The target is a YbgC/FadM family acyl-CoA thioesterase from Burkholderiales.

Target sequence: MQNSALSNINVSSTPGHFSIVLRVYNQDIDAGRMVYVGNYMNFMERARTEWFHHLGLNQRFVERHYRAFFVARDLHLDCFSPAYLDDVLKVSIRVKSLGRTKMVWAHTIERDGILASADLTAVWVDLKSLKPVAMPPEVREKFQAEFERRVLPEAALQATV

Starting binder sequence: SIVIRAPIYYEPGGEPMVAPSAITLEAARRALDAYGVEPTPEEIEEIEEIIRRIREAAARGDEEAPAEIRRLTREFMRLLGRIVRAHQ

Co-folded model of the target and the binder:
Amino acid sequence: MQNSALSNINVSSTPGHFSIVLRVYNQDIDAGRMVYVGNYMNFMERARTEWFHHLGLNQRFVERHYRAFFVARDLHLDCFSPAYLDDVLKVSIRVKSLGRTKMVWAHTIERDGILASADLTAVWVDLKSLKPVAMPPEVREKFQAEFERRVLPEAALQATV
Amino acid sequence: SIVIRAPIYYEPGGEPMVAPSAITLEAARRALDAYGVEPTPEEIEEIEEIIRRIREAAARGDEEAPAEIRRLTREFMRLLGRIVRAHQ
Repeated sequence: MQNSALSNINVSSTPGHFSIVLRVYNQDIDAGRMVYVGNYMNFMERARTEWFHHLGLNQRFVERHYRAFFVARDLHLDCFSPAYLDDVLKVSIRVKSLGRTKMVWAHTIERDGILASADLTAVWVDLKSLKPVAMPPEVREKFQAEFERRVLPEAALQATV
Repeated sequence: SIVIRAPIYYEPGGEPMVAPSAITLEAARRALDAYGVEPTPEEIEEIEEIIRRIREAAARGDEEAPAEIRRLTREFMRLLGRIVRAHQ
């Protein structure tokens, strides 16, 4: 069953690349008529939320079912250009690396070019202890599938013209 | 921890800016890597040329430099977008 949030999610032609499209609203800008850096992080967080719902890993479900969840440990953000009121932005996420207890997710924000990019290190933690623990196999498999869609097989890499 | 490179800020009475020193080949590579893109030597030359022009405008520091830097920064972000599309 599809809900309204899912209707604007898959605009990318690149495998393993989840995206949403959003418009910059008046609430997203300061008095200077542009998006400031804090809101880029908010746009990326909205995209992550939609991505988790798409994967069936929304936070309410994972906390109840697994008694664990992802915690953001590190975020490295590069900003190249401001965004302005009424801009239409494509916010994209992919799995950049995948370990036993942690991952790195690469985010980008685009308009007519790349406005910003960020790497977020996420750690799977136990709800009670707040210590890193191994992801359940079924959780890891969902992100492994996303990772494999973006990483070309060795034969394909060597055969590329 | 949170690391922010190339913060966006206002100059008094002026248009918003990205710090020119933070527009670098390394930042470009990180952005392209987010799409799994390794730029070609020719693409690297294009990126470095825009960065050089930004550095030159910043070094002059004349009345026209802020507008020129903002224009070149727009060109930089558009070039990165074009490079990504060229590799898809």

All structures and binding outcomes described here are computed predictions, not measurements.

## Variant 1

Problem: What happens on changing binder valine 3 to isoleucine and threonine 73 to phenylalanine?

Solution: Predicted affinity is lower, so the starting design remains the running best. Val3, on the binder's strand, pairs its backbone with target Leu75 and Leu77; here Ile3 only grazes Leu75. Position 73, in the third helix, stays at the edge of target Phe80. The lost pairing may explain the result, but neither substitution is tested alone.

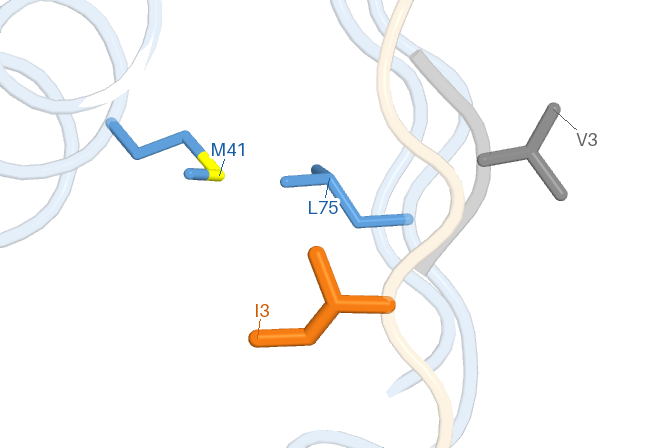
Valine 3 to isoleucine near target Met41 and Leu75, with the old binder overlaid on the new pose (old side chain gray, new orange, target blue). The close-ups each come from a single predicted structure, whose polar contacts are dashed; the discussion ignores those that don't recur across predictions.

## Variant 2

Problem: How does valine 3 to isoleucine fare with tyrosine 35 to phenylalanine?

Solution: The predicted effect is neutral, and neither is kept. This time Ile3 preserves the strand pairing. In the first helix, Phe35 loses the hydrogen bonds to target Thr108, Glu110 and Arg150 but still rests against Thr108, Glu110 and Ile114, suggesting that the ring matters more than its hydroxyl.

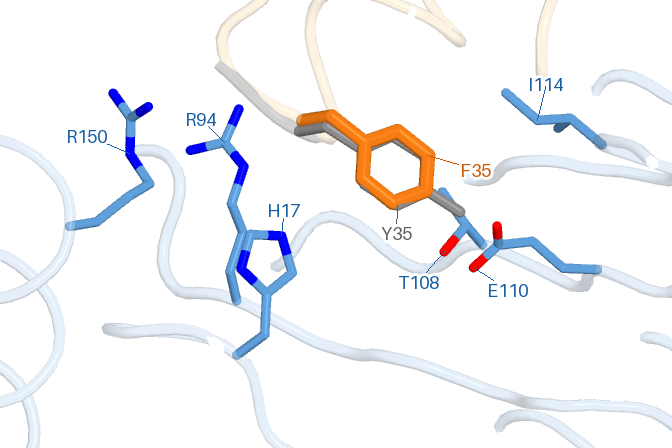
Tyrosine 35 to phenylalanine beside target Thr108, Glu110 and Ile114.

## Variant 3

Problem: What follows from glutamate 15 to asparagine and alanine 27 to phenylalanine?

Solution: The calculation strongly disfavors the pair and finds no reliable binding arrangement. Binder Glu15 sits in a loop without lasting target contact, whereas Ala27, in the first helix, lies against target Phe80. A bulky ring there plausibly crowds the interface.

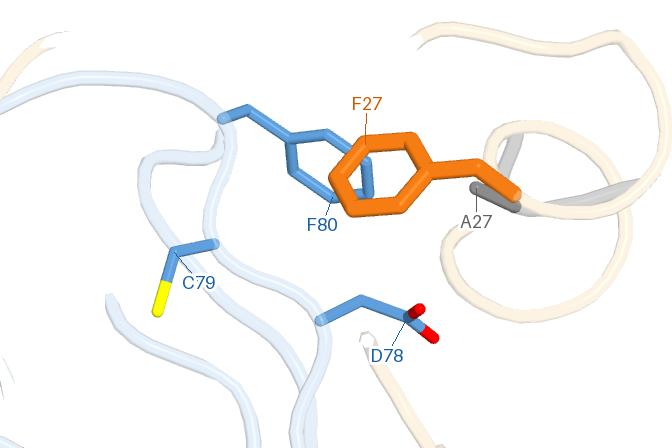
Alanine 27 to phenylalanine, overlaid on the earlier pose near target Asp78 and Phe80.

## Variant 4

Problem: What is the effect of tyrosine 35 to glutamate with arginine 78 to tyrosine?

Solution: The predicted effect is strongly negative. The complex cannot be modelled confidently, so only the old contacts offer clues. Binder Glu35 would replace a ring with a negative charge beside target Glu110, and Tyr78 cannot maintain the third helix's salt bridge to target Asp112.

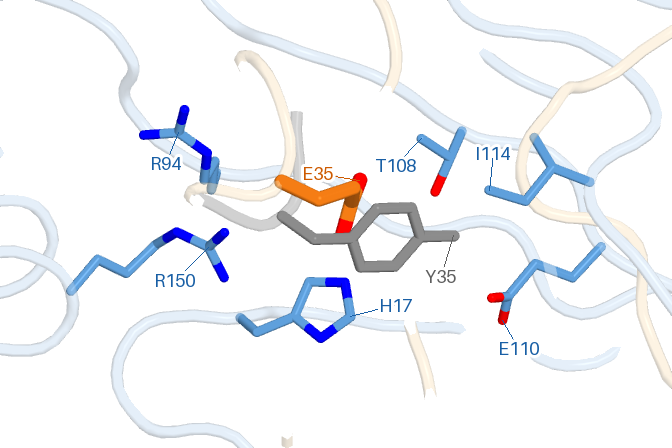
Tyrosine 35 to glutamate, overlaid on the earlier pose near target Thr108, Glu110 and Ile114.

## Variant 5

Problem: What do threonine 73 to phenylalanine and methionine 77 to serine do together?

Solution: Predicted affinity is much higher, making this the running best. Binder Ser77 gives up methionine's packing against target Ser81 and Leu115, keeps the backbone pairing with target Ile114, and adds a hydrogen bond to that backbone. A small hydroxyl-bearing side chain may suit such a close approach to the target's loop. Phe73 only brushes target Phe80 and Ser81, though it may contribute too.

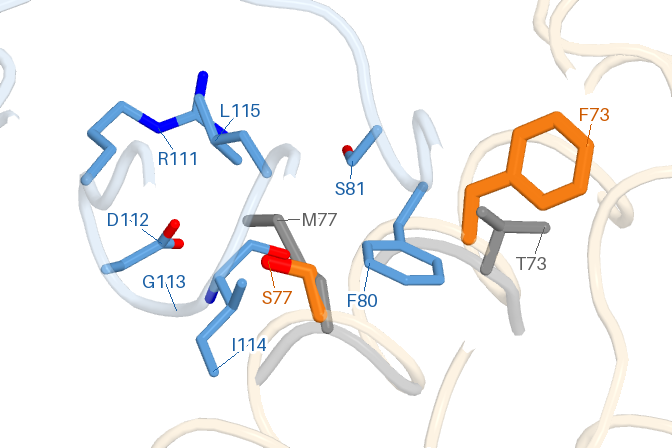
Methionine 77 to serine and threonine 73 to phenylalanine near target Phe80, Ser81 and Ile114.

## Variant 6

Problem: How does this design respond to valine 3 to isoleucine and arginine 5 to histidine?

Solution: The calculation favors the pair, and both carry forward. Ile3 retains valine's contacts. Like arginine, His5 lies against target His76 and pairs with Leu77, but it adds hydrogen bonds to target His76 and Asp78 and backbone pairing with Cys79. The compact polar ring may help the two strands align.

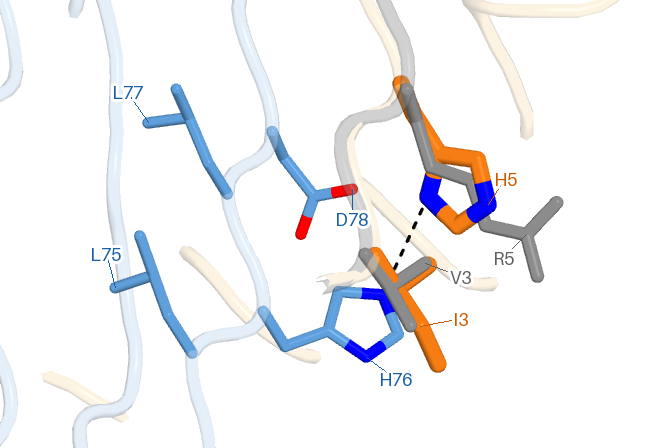
Arginine 5 to histidine and valine 3 to isoleucine along target Leu75 to Asp78.

## Variant 7

Problem: What comes of arginine 30 to histidine and arginine 70 to lysine?

Solution: Predicted affinity is much lower. Arg30, in the binder's first helix, forms a salt bridge with target Asp78 and a hydrogen bond with His76. His30 instead hydrogen-bonds to target Asp78 and Asp119, probably a poor exchange for the charge pair. Lys70 makes only a faint contact with target Tyr84.

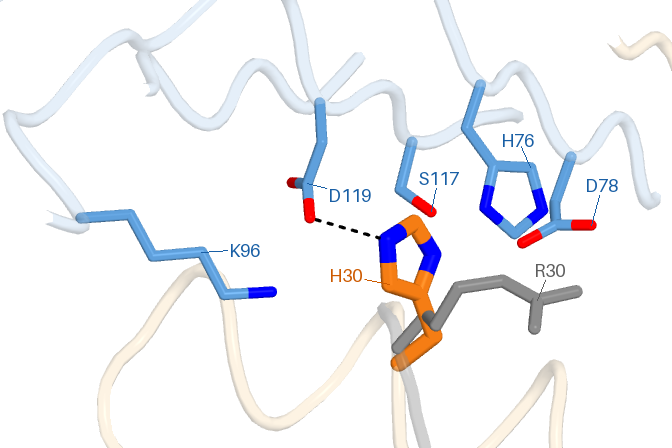
Arginine 30 to histidine among target His76, Asp78 and Asp119.

## Variant 8

Problem: What about isoleucine 3 to alanine, alanine 27 to arginine and phenylalanine 73 to glycine?

Solution: The set is strongly disfavored by the calculation. Arg27 gains a salt bridge to target Asp78, but binder His5 loses its hydrogen bond there, and Ala3 no longer pairs with target Leu75 and Leu77. Alanine is a poorer strand former than isoleucine, and glycine may loosen the third helix.

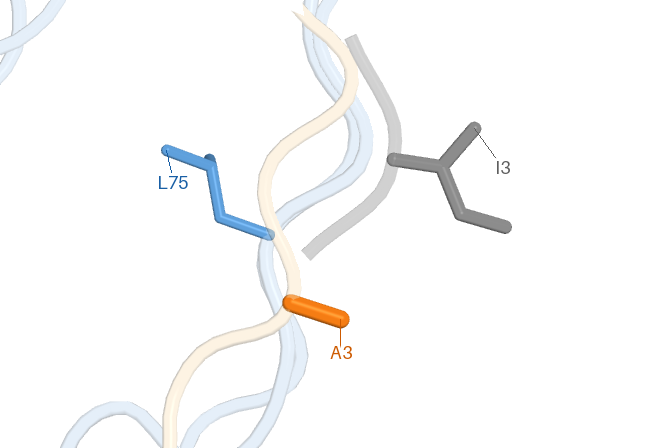
Isoleucine 3 to alanine beside target Leu75, with the old binder overlaid on the new pose.

## Variant 9

Problem: How do arginine 30 to glutamine, phenylalanine 73 to proline and phenylalanine 76 to methionine fare?

Solution: They have a large negative predicted effect. Neutral Gln30 reduces the salt bridge with target Asp78 to a hydrogen bond, echoing variant 7. Met76 keeps the contact with target Phe80, but Pro73 could distort its helix, so the cost may be shared.

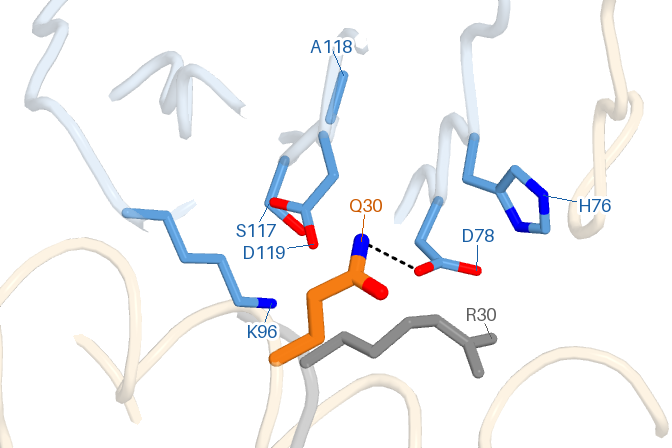
Arginine 30 to glutamine near target His76, Asp78 and Asp119.

## Variant 10

Problem: What results from isoleucine 3 to valine, histidine 5 to arginine and serine 77 to arginine?

Solution: Predicted affinity is far lower. The first two substitutions undo variant 6, removing histidine's hydrogen bonds. Binder Arg77 touches more of the target's loop, yet loses the hydrogen bonds to Ile114 and brings positive charge near target Arg111, which probably adds to the penalty.

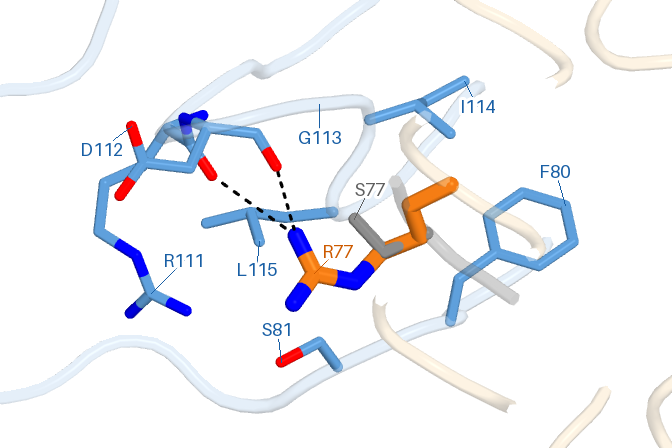
Serine 77 to arginine beside target Arg111, Asp112 and Ile114.

## Variant 11

Problem: What happens with isoleucine 3 to alanine, isoleucine 8 to valine and alanine 31 to tyrosine?

Solution: The calculation strongly disfavors them and yields no trustworthy complex. Binder Ala31 sits against target Phe80, where tyrosine may not fit. Ala3 could also weaken the strand, and Val8 shortens a loop side chain that touches target Met34.

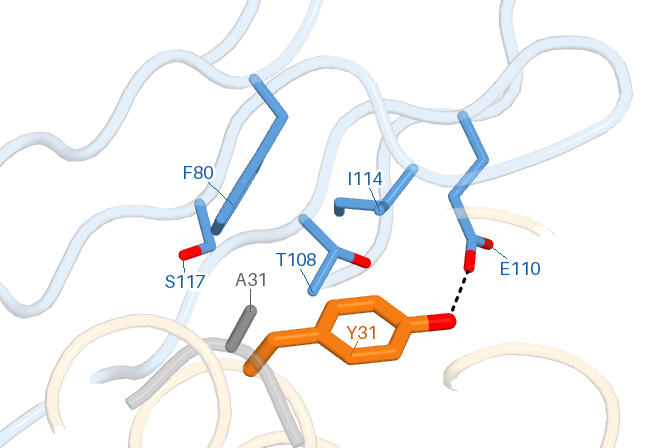
Alanine 31 to tyrosine near target Phe80, Glu110 and Ile114.

## Variant 12

Problem: What do arginine 30 to leucine and alanine 31 to glycine bring?

Solution: The predicted effect is sharply negative, with the binder's placement uncertain. Leucine cannot make arginine's polar contacts with target His76 and Asp78. Glycine removes the methyl group facing target Phe80 and may destabilize the first helix.

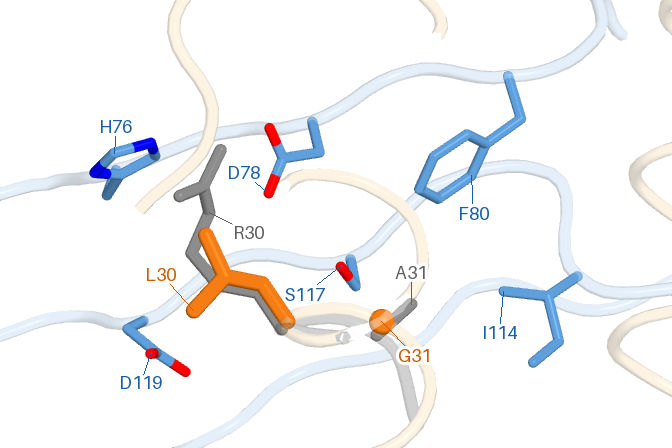
Arginine 30 to leucine and alanine 31 to glycine, overlaid on the earlier pose near target His76, Asp78 and Phe80.

## Variant 13

Problem: How does isoleucine 3 to methionine combine with alanine 34 to leucine?

Solution: Predicted affinity is lower. Leu34 reaches from the first helix across target His17, Ser92 to Arg94 and Ala106 to Thr108. However, Met3 loses its strand pairing, and binder Ser1 loses its hydrogen bonds to target Arg73 and Asp74. The added packing apparently cannot offset a frayed strand.

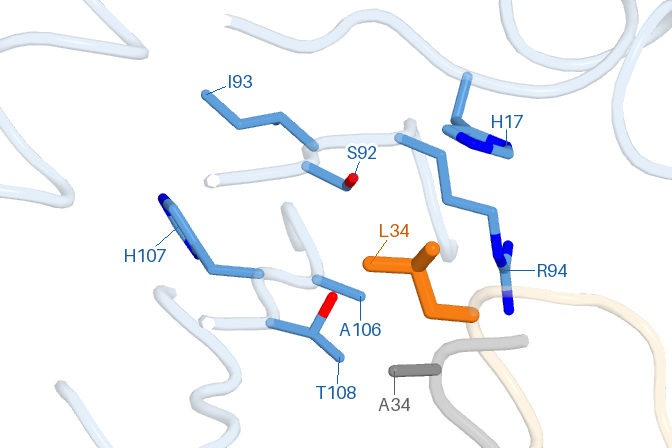
Alanine 34 to leucine among target His17, Arg94 and Thr108.

## Variant 14

Problem: What is the effect of isoleucine 23 to leucine and leucine 80 to methionine?

Solution: This pair is disfavored by the calculation. Loop residue Leu23 still meets target Phe80. In the third helix, binder Leu80 spans target Phe80 and Ile114, whereas Met80 keeps only Ile114. Branched leucine may fill that space better.

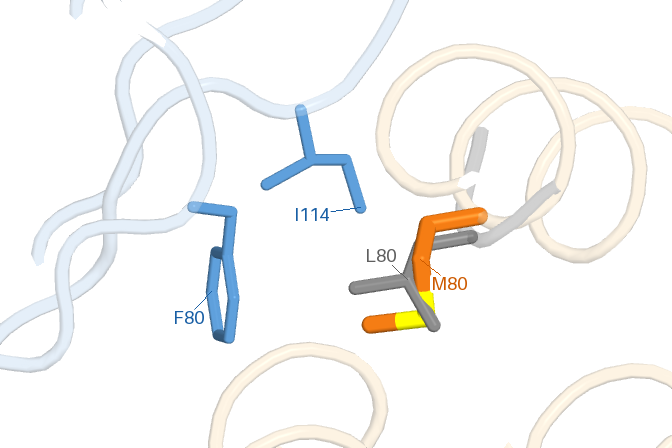
Binder leucine 80 to methionine beside target Phe80 and Ile114.

## Variant 15

Problem: What follows from histidine 5 to phenylalanine and arginine 78 to asparagine?

Solution: Predicted affinity is much lower. Phe5 lacks histidine's hydrogen-bonding nitrogens, and both the bonds to target His76 and Asp78 and the pairing with Leu77 and Cys79 disappear. Binder Asn78 also forfeits the salt bridge to target Asp112. Either loss could matter.

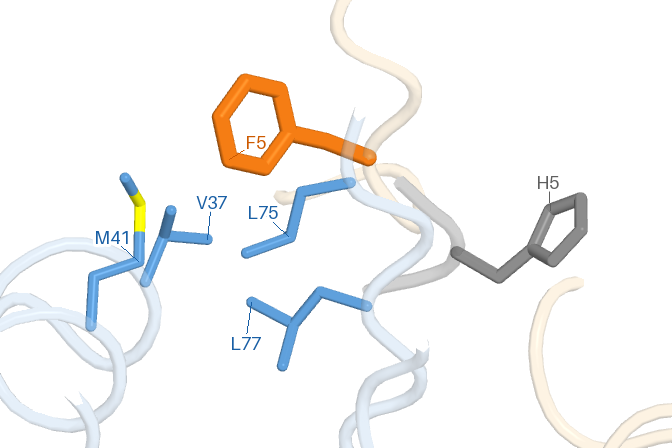
Histidine 5 to phenylalanine near target Leu75 and Leu77, with the old binder overlaid on the new pose.

## Variant 16

Problem: What comes of alanine 6 to asparagine, alanine 19 to aspartate and tyrosine 35 to phenylalanine?

Solution: The predicted effect is positive, and this replaces variant 6 as the running best. Phe35 sheds tyrosine's hydrogen bonds, retains its packing and adds contact with target His17. In the binder's loop, Asn6 only skims target Val37 and Cys79, loosening alanine's contact with the latter, while Asp19 has no consistent partner. With Phe35 also present in neutral variant 2, the contacts do not clearly explain the gain.

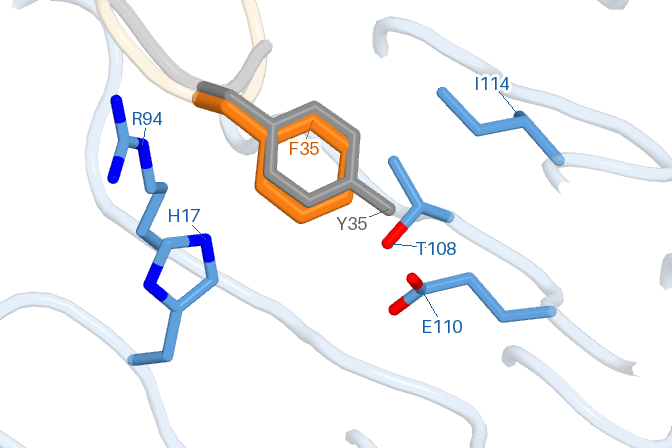
Tyrosine 35 to phenylalanine among target His17, Thr108, Glu110 and Ile114.

## Variant 17

Problem: How do histidine 5 to isoleucine, phenylalanine 35 to tryptophan and arginine 74 to lysine fare?

Solution: The calculation disfavors them. Ile5 loses the strand pairing and the hydrogen bond to target His76. The larger Trp35 trades target Glu110 and Ile114 for Thr14, Ser92 and a hydrogen bond to Thr108. Lys74 avoids the like charge of target Arg111 but loses a salt bridge to Asp112. Any of the three may contribute.

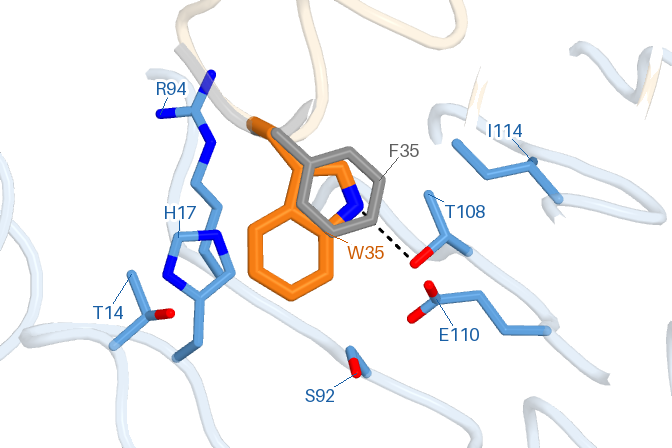
Phenylalanine 35 to tryptophan near target Thr14, His17, Ser92 and Thr108.

## What the predictions favor

Variant 16 is the best overall, with much higher predicted affinity than the start. It carries the substituted residues Ile3, His5, Asn6, Asp19, Phe35, Phe73 and Ser77.

Final binder sequence: SIIIHNPIYYEPGGEPMVDPSAITLEAARRALDAFGVEPTPEEIEEIEEIIRRIREAAARGDEEAPAEIRRLFREFSRLLGRIVRAHQ

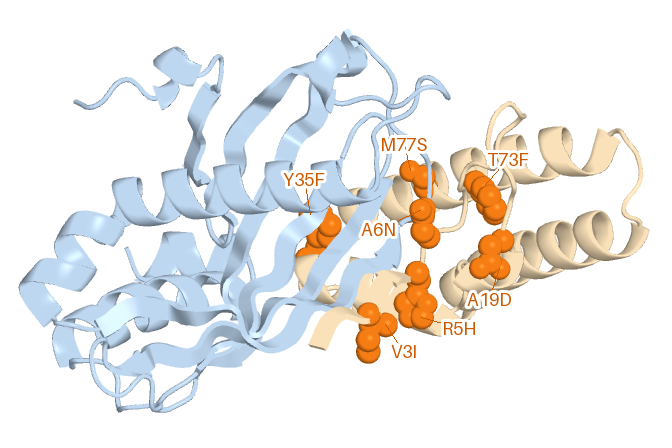
The final complex, with the target pale blue, the binder pale orange and side chains that differ from the start as orange spheres.

Because substitutions come in groups, preferences at single positions are inferences. The predictions favor a binder strand paired along target Arg73 to Cys79, with beta-branched isoleucine or valine at position 3 and hydrogen-bonding histidine at 5. Every variant that loses this pairing at position 3 or 5 is disfavored, even when it gains contacts elsewhere.

In the first helix, they favor small alanines at 27 and 31 against target Phe80, arginine at 30 to pair with target Asp78, and phenylalanine or tyrosine at 35 against target Thr108, Glu110 and Ile114. In the third helix, they favor serine at 77 for the backbone of target Ile114, arginines at 74 and 78 for target Asp112, and leucine at 80 between target Phe80 and Ile114.

The calculations argue against bulky side chains at binder positions 27, 31 and 77, nonpolar replacements for His5, a negative charge at 35, glycine or proline within the helices, and giving up the salt bridges to target Asp78 and Asp112.